Side-chain replacements in a nanobody against an anti-sigma factor antagonist

One arginine stands out on this target, a bacterial anti-sigma factor antagonist. It sits in a helix and offers a binder a positive charge, a long flank to pack against and a backbone open to hydrogen bonding.

Target sequence: MELKIEKTDDVVVVTPVIEALDASNSKEFKSDISPVLMENKKVLFDMSNVKFVDSSGCGTLLSCLRQLNSEEGDLKLMGVQKAVQTLFELVRMHRIIEIFDSREEALDSFKA

Starting nanobody: EVQLVESGGGLVKPGGSLRLSCAASGRTSDIITMAWFRQAPGKEREFVSAINEFRPAKYADSVKGRFTISRDNAKNSLYLQMNSLRAEDTAVYYCAASEYSFGRVRPSDFDYWGQGTLVTVSS

Computed backbone of the complex, before any changes:
């Protein structure tokens, strides 16, 4: 799948060019992102294109977090649309992975 | 609305071991992260260790390899096994809890605190 990858202040910003993260593509997403997670400790997902996430998508995000945490890295999210944010709040994802409204706040959080 | 009570502190010789316990009560279902902090006289409260189910256990560099954090979810209890104790480990040890799992380990990230239990490491 298409992933836009850029690096700013030793943070890698990944923007998936997908409208859904679900059971149909979660394995492909993890396979495509894993090299980026292996080479970088500070990773920010820009979720602004994603309109839908299901339980498989949530599980994949947690798998990414666990991979980064095993090497003392971290995963953060930005640009989460309202419908996806509502789902994240129902399953307490927002308490587990830190979510930001703006890129600047997200990038600054990695400096602390 | 969450209460934390520490126990297991005491006097121990250098090289000795202690096991601290923290019992959580009240609205414990909202707790995601539990942690140990410590404060020596005249010093700031410092992070010791933290645990939750979504991130690996985290340790301050000064205690890695000597201390082991664990929790019993059925009993809502947190433990700290302290081995190879040194004089510099002398402090009041505090149990803390948070509703978040963000990996930050500053005292300001924790909403619930116990009253502390004293550990003294002395010849």
């Amino acid at each position: 799948m298409e992933l836009k990858i850029e690096k700013t202040d030793d943070v890698v910003v990944v923007t998936p060019v997908i409208e859904a993260l679900d059971a149909s593509n979660s394995k492909e997403f993890k396979s495509d992102i894993s090299p980026v997670l292996m080479e970088n400790k500070k990773v920010l997902f820009d979720m602004s294109n994603v309109k839908f996430v299901d339980s498989s998508g949530c599980g994949t995000l947690l798998s990414c977090l666990r991979q980064l945490n095993s090497e003392e890295g971290d995963l953060k999210l930005m640009g989460v649309q309202k419908a996806v944010q509502t789902l994240f709040e129902l399953v307490r994802m927002h308490r587990i992975i830190e979510i930001f409204d703006s890129r600047e706040e997200a990038l600054d959080s990695f400096k602390a | 609305e969450v209460q934390l009570v520490e126990s297991g502190g005491g006097l121990v010789k250098p090289g000795g071991s202690l096991r601290l316990s923290c019992a959580a009560s009240g609205r414990t279902s909202d707790i995601i992260t539990m942690a140990w902090f410590r404060q020596a006289p005249g010093k700031e409260r410092e992070f010791v260790s933290a645990i939750n189910e979504f991130r690996p256990a985290k340790y301050a560099d000064s205690v890695k390899g000597r201390f082991t954090i664990s929790r019993d979810n059925a009993k809502n209890s947190l433990y700290l096994q302290m081995n190879s104790l040194r004089a510099e480990d002398t402090a009041v040890y505090y149990c803390a809890a948070s509703e978040y799992s963000f990996g930050r380990v500053r005292p300001s990230d924790f909403d619930y605190w116990g009253q502390g239990t004293l550990v003294t490491v002395s010849s």

All structures and binding outcomes here are computed, and none has been measured. Numbering runs sequentially along each chain and follows no antibody scheme.

That arginine is target Arg95. At the start, binder Ile32 in CDR1 and Glu99 through Phe102 in CDR3 gather around it, while CDR2 meets target Asn69, Asp74 and Ile96. Each candidate makes replacements in the incumbent, the best binder so far.

We begin with Ala57→Ile + Arg104→Tyr. Ala57 in CDR2 has no lasting contact, while Arg104 in CDR3 forms a salt bridge with target Glu98 near the like charge of target Lys76. Set against the start, this candidate is predicted to be a far stronger binder, and it becomes the incumbent. Neither new residue steadily touches the target, but binder Ser101 gains a hydrogen bond to the backbone of target Ile96. The benefit may be indirect and cannot be assigned to either replacement.

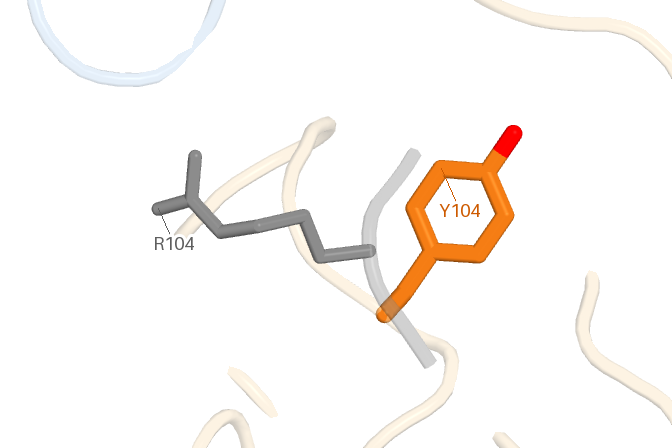
Arg104→Tyr, with the old binder overlaid on the new pose, old side chain gray and new orange; target residues, blue in other close-ups, are too distant to draw. These views use one predicted model apiece and draw its polar contacts as dashes; the text goes by what most predictions agree on, which may be fewer bonds.

Next comes Phe102→Tyr + Tyr104→Arg. Phe102 lies along target Arg95 through Glu98, and Tyr104 has no steady partner. Modelled binding roughly parallels that of the incumbent, which stays. The new hydroxyl bonds to the backbone of target His94 and the bridge to target Glu98 returns. Nearness to target Lys76 and loss of binder Ser101's added bond may offset these gains.

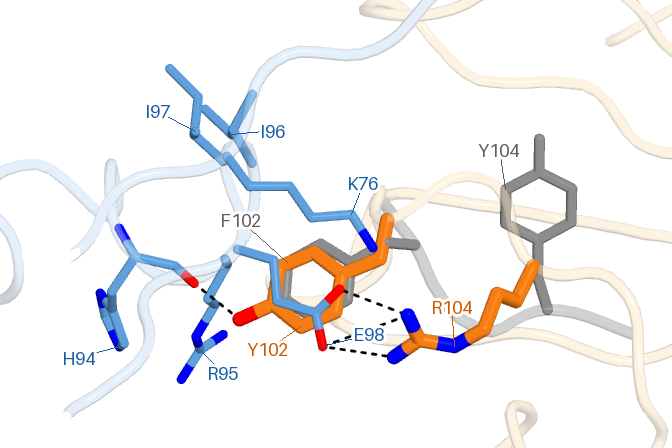
Phe102→Tyr + Tyr104→Arg, with target Lys76 and His94 through Glu98.

In Glu53→Trp + Arg55→Tyr + Tyr100→Gln, the outgoing Glu53 grazes target Arg66, Arg55 holds target Asp74 and the Ile96 backbone, and Tyr100 rests on target Arg95. The replacements render the binder far less potent in the prediction. No reliable pose emerges, though losing the salt bridge to target Asp74 is a plausible cost.

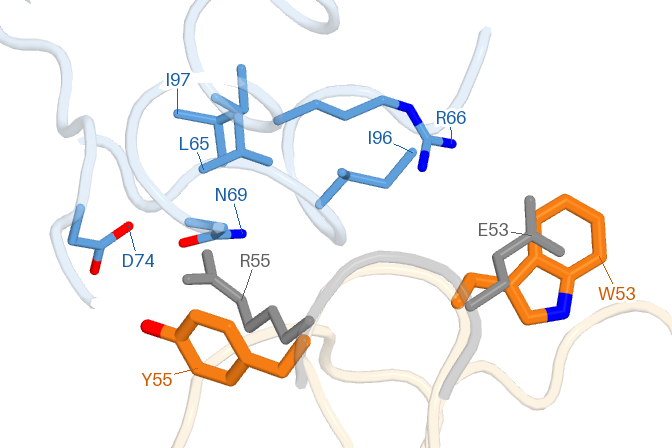
Arg55→Tyr + Glu53→Trp, overlaid on the incumbent's pose, with target Arg66, Asn69, Asp74 and Ile96.

Asp30→Thr + Glu53→Arg + Phe102→Val alters light contacts with target Arg92 and Arg95 (from Asp30) and Arg66 (from Glu53), along with Phe102's broad packing. This makes for a far worse predicted binder, with no dependable placement. Valine may be too short, and removing acids near target arginines may also hurt.

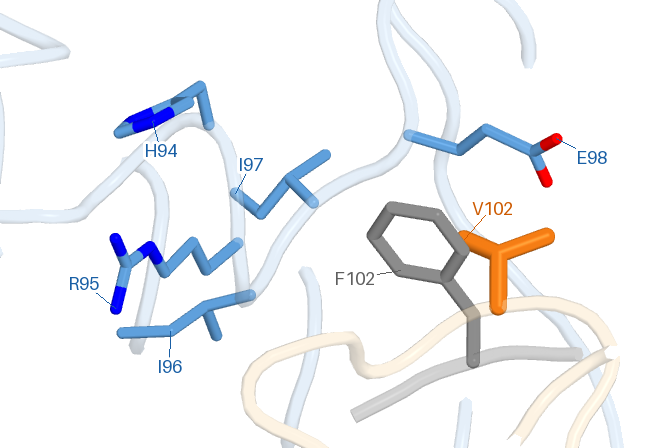
Phe102→Val, overlaid on the incumbent's pose, with target His94 through Glu98.

Arg55→Asn + Phe102→Asn replaces the partner of target Asp74 and the ring lying along target Arg95 through Glu98. The pair gives a computed affinity that is severely compromised, and the pose is uncertain. Asparagine probably supplies neither arginine's charged reach nor the ring's flat surface.

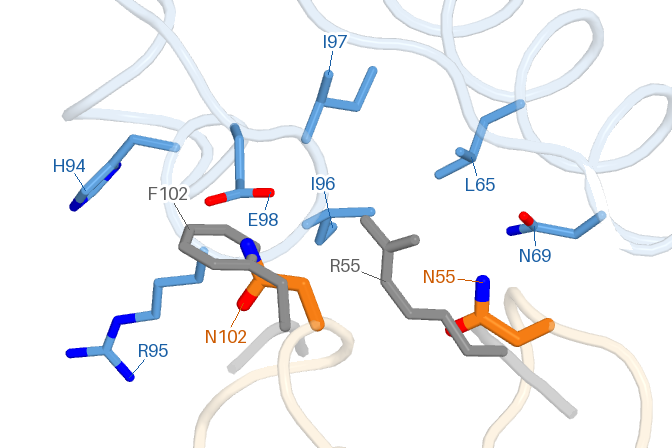
Phe102→Asn + Arg55→Asn, with target Leu65, Asn69 and His94 through Glu98.

Consider Ile31→Leu + Phe54→Met + Tyr100→Arg. Ile31 has no steady contact, Phe54 covers target Ile96 while its backbone bonds to target Asn69, and Tyr100 flanks target Arg95. Against the incumbent, this is expected to be a much weaker binder. Its contacts cannot be trusted, but an arginine beside target Arg95 could be repelled.

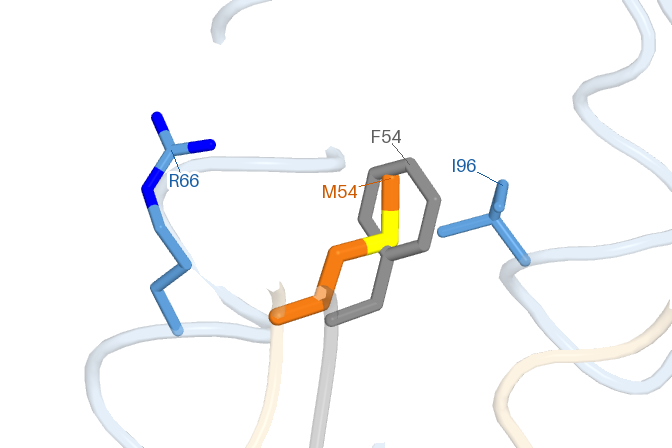
Phe54→Met, with target Arg66 and Ile96.

Ile31→Asp + Phe54→Val + Tyr100→Leu revisits those positions, including the rings on target Ile96 and Arg95. Its predicted binding falls far below the incumbent's, without a settled pose. Valine and leucine remain hydrophobic, so shape may matter, although the new aspartate could also be responsible.

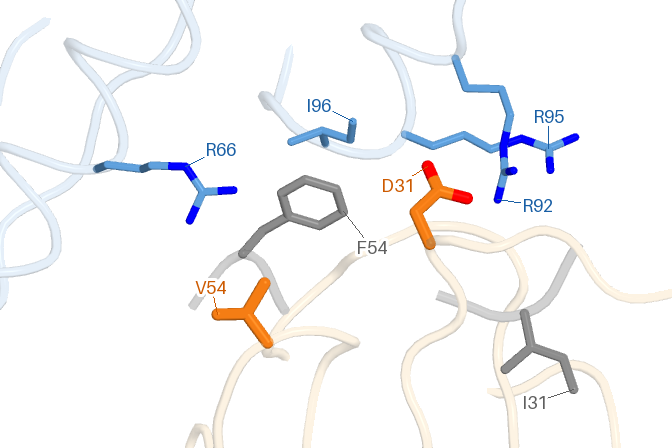
Phe54→Val + Ile31→Asp, overlaid on the incumbent's pose, with target Arg66, Arg92, Arg95 and Ile96.

Ser29→Gln + Tyr100→His + Phe102→Asp changes a CDR1 serine whose backbone bonds to target Arg92, plus both rings on target Arg95. It renders the binder much less potent as modelled, leaving the complex ill defined. Aspartate would plausibly give up packing and bring a negative charge near target Glu98.

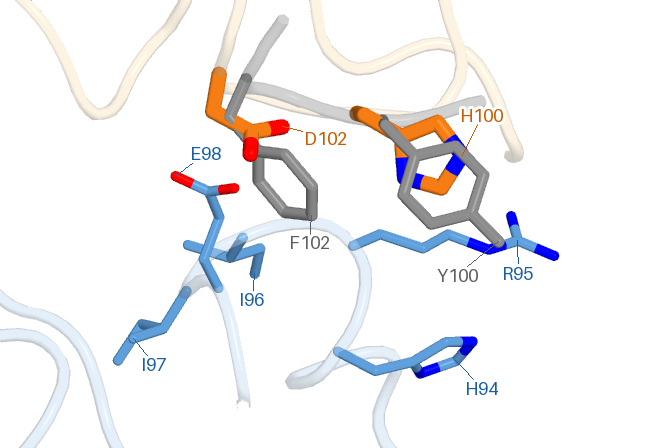
Phe102→Asp + Tyr100→His, with target His94 through Glu98.

Now take Ile32→Leu + Asn52→Ala + Val105→Thr. Only Ile32 steadily touches the target, at Arg92 and Arg95. The combination makes for a better predicted binder and becomes the incumbent. Leu32 keeps only the contact with target Arg95 and the other two gain none, so the contacts do not explain the improvement.

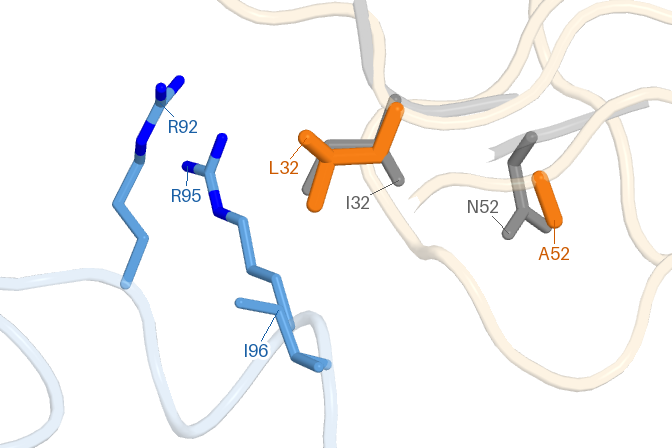
Ile32→Leu + Asn52→Ala, with target Arg92, Arg95 and Ile96.

Phe102→Tyr + Phe110→Tyr adds hydroxyls to the ring along target Arg95 through Glu98 and to a CDR3 ring with no regular contact. Computed affinity is essentially conserved, and the incumbent stays. Tyr102 keeps the packing and again bonds to the backbone of target His94, suggesting that the ring matters more than the extra bond.

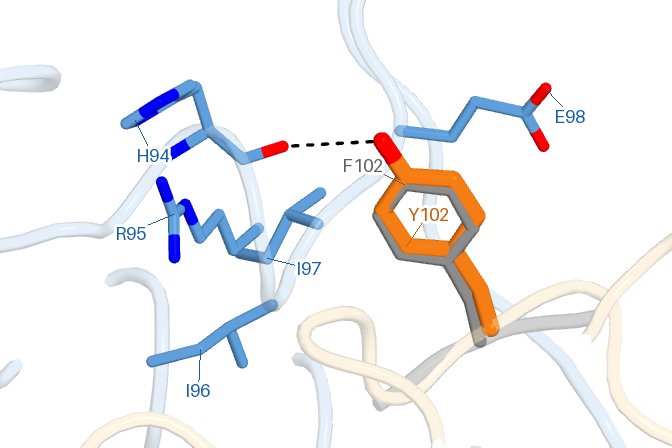
Phe102→Tyr, with target His94 through Glu98.

In Ser29→Gly + Phe54→Ile + Tyr100→Ser, the old serine brushes target Arg92, Phe54 now rests on target Leu62 and Ile96, and Tyr100 lies against target Arg95. This candidate is predicted to be a weaker binder than the incumbent. Gly29 still brushes target Arg92, Ile54 meets target Leu65 and Ile96, and Ser100 hardly reaches target Arg95. Reduced packing is a likely cause.

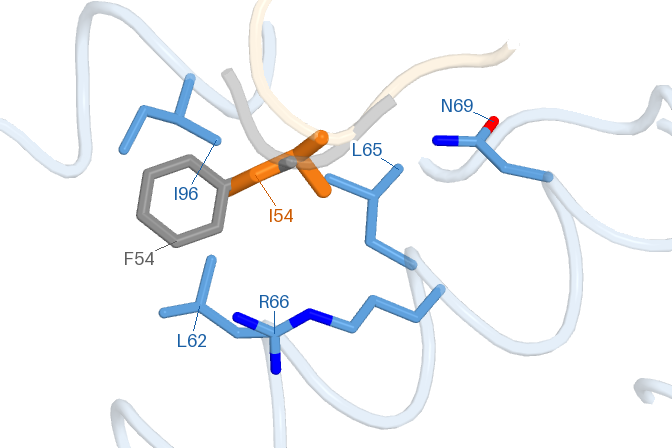
Phe54→Ile, with target Leu62, Leu65 and Ile96.

Arg55→Asn + Phe102→Tyr changes the link to target Asp74 and the Ile96 backbone, together with the ring beside target Arg95. Its modelled binding greatly underperforms the incumbent's. Asn55 bonds to target Asn69 but loses both of arginine's interactions, while Tyr102 behaves as before. Since Tyr102 appears in two roughly neutral candidates, losing Arg55 is the likelier cause.

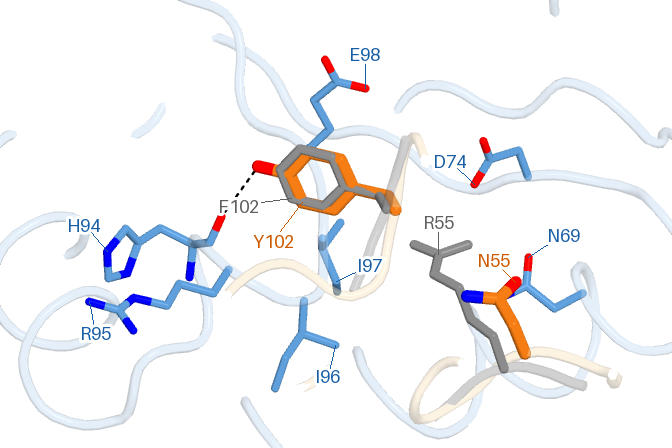
Phe102→Tyr + Arg55→Asn, with target Asn69, Asp74 and His94 through Glu98.

With Glu99→Gln + Tyr104→Arg, the outgoing glutamate lies against target Arg95 in a salt bridge, and the tyrosine has no steady partner. The pair renders the binder more potent in the prediction and is carried forward. Gln99 only grazes target Arg95, which now pairs with binder Asp30. Arg104 regains target Glu98, still near Lys76, and binder Phe102 reaches target His94, though binder Ser101 loses its added bond. The rearranged charge pairs may suit the site better.

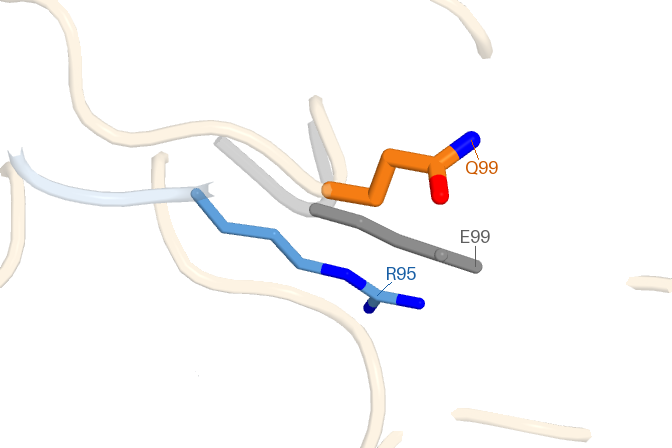
Glu99→Gln, with target Arg95.

Asp30→Trp + Phe54→Leu + Pro56→Tyr replaces that new partner of target Arg95, the ring on target Leu62 and Ile96, and a proline against target Asn69. This makes for a far worse computed binder, with no convincing pose. Lost charge pairing, altered packing or crowding could each contribute.

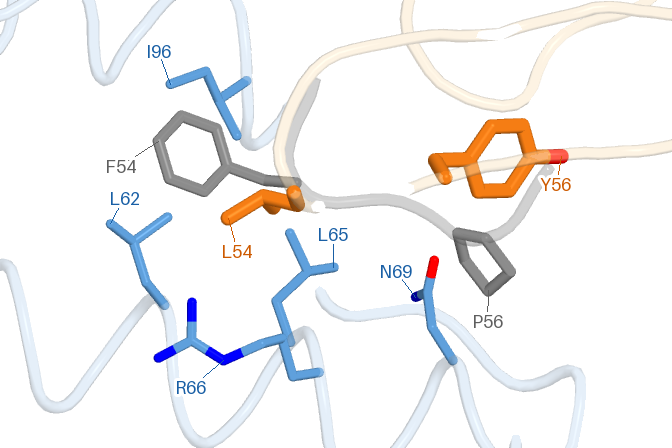
Phe54→Leu + Pro56→Tyr, overlaid on the incumbent's pose, with target Leu62, Asn69 and Ile96.

Leu32→Trp + Phe54→Pro exchanges the leucine on target Arg95 and the ring on target Leu62 and Ile96. Predicted affinity is heavily compromised. Trp32 spreads across target Arg92, Arg95 and Ile96, but Pro54 retains only target Ile96, and binder Phe102 leaves target His94. Proline may distort CDR2, or tryptophan may displace its neighbours.

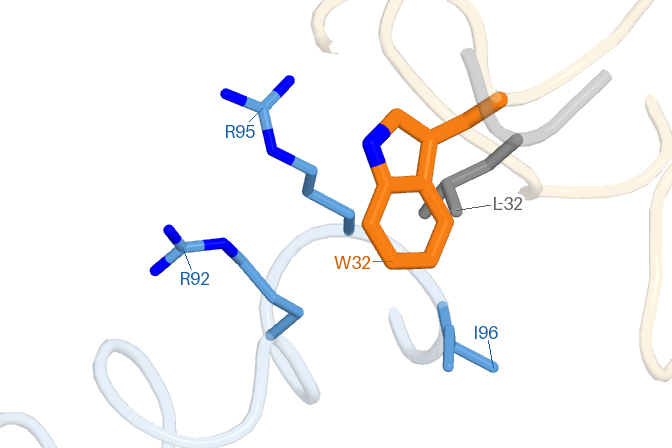
Leu32→Trp, with target Arg92, Arg95 and Ile96.

In Pro56→Asn + Ser101→Val, the proline touches target Asn69 and the serine bonds backbone to backbone with target Arg95. Set against the incumbent, the candidate is expected to be a far weaker binder. Yet Asn56 hydrogen-bonds to target Asn69, and Val101 keeps the backbone bond while touching target Ile96. Binder Phe102 loses target His94, but the contacts explain little, and loop shape may be involved.

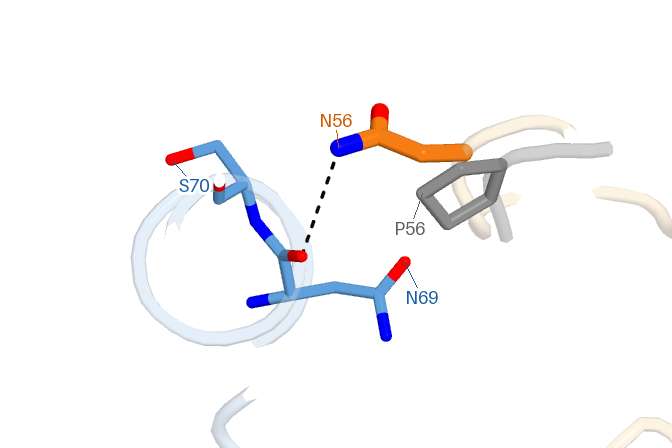
Pro56→Asn, with target Asn69 and Ser70.

Phe54→Ala + Phe102→Val replaces the rings on target Leu62 and Ile96 and on target His94 through Glu98. Modelled binding underperforms the incumbent's by a wide margin, and no trustworthy pose results. The small side chains probably leave too much of the surface around target Ile96 uncovered.

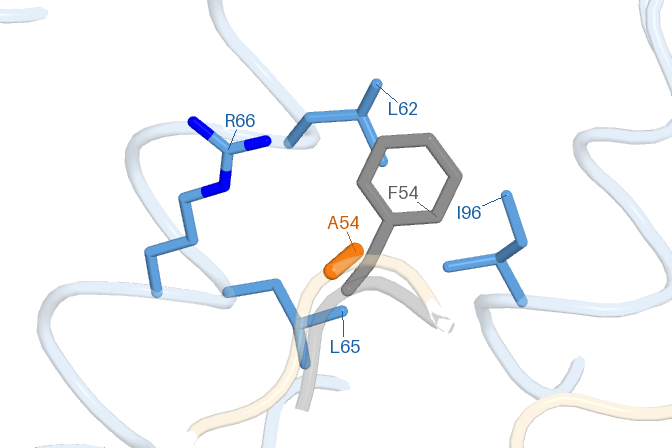
Phe54→Ala, with target Leu62, Leu65, Arg66 and Ile96.

The best design in the series carries Ile32→Leu + Asn52→Ala + Ala57→Ile + Glu99→Gln + Val105→Thr, with position 104 back at arginine. It is predicted to bind far better than the start, with a confidently modelled interface.

Final nanobody: EVQLVESGGGLVKPGGSLRLSCAASGRTSDILTMAWFRQAPGKEREFVSAIAEFRPIKYADSVKGRFTISRDNAKNSLYLQMNSLRAEDTAVYYCAASQYSFGRTRPSDFDYWGQGTLVTVSS

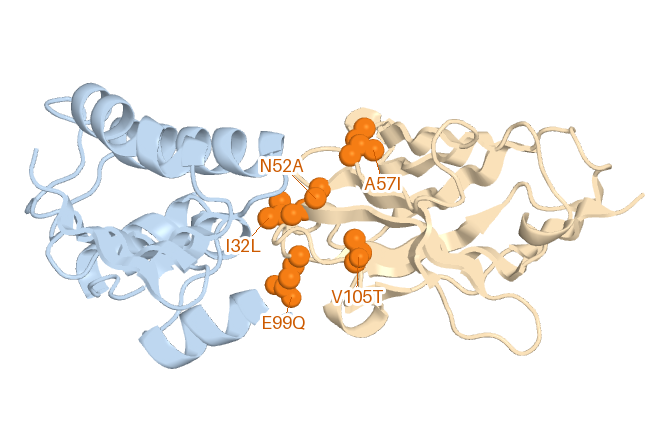
The final complex, with the target pale blue, the binder pale orange and side chains that differ from the start as orange spheres.

The predictions favor a binder that surrounds target Arg95 and Ile96 with rings: Phe54, Tyr100, and phenylalanine or tyrosine at 102. They also favor the long, positive Arg55, which reaches target Asp74 and the Ile96 backbone. In the best design, binder Asp30, Leu32 and the Ser101 backbone meet the charge, flank and backbone of target Arg95, while binder Pro56 rests on target Asn69. Binder position 104 accepts arginine or tyrosine, and 99 need not be acidic.

Because the replacements come in groups, these preferences remain inferences. The predictions disfavor combinations that trade the rings for small or non-aromatic side chains, remove Arg55, put tryptophan at 30 or 32, or change Pro56 and Ser101 together, even when new contacts appear.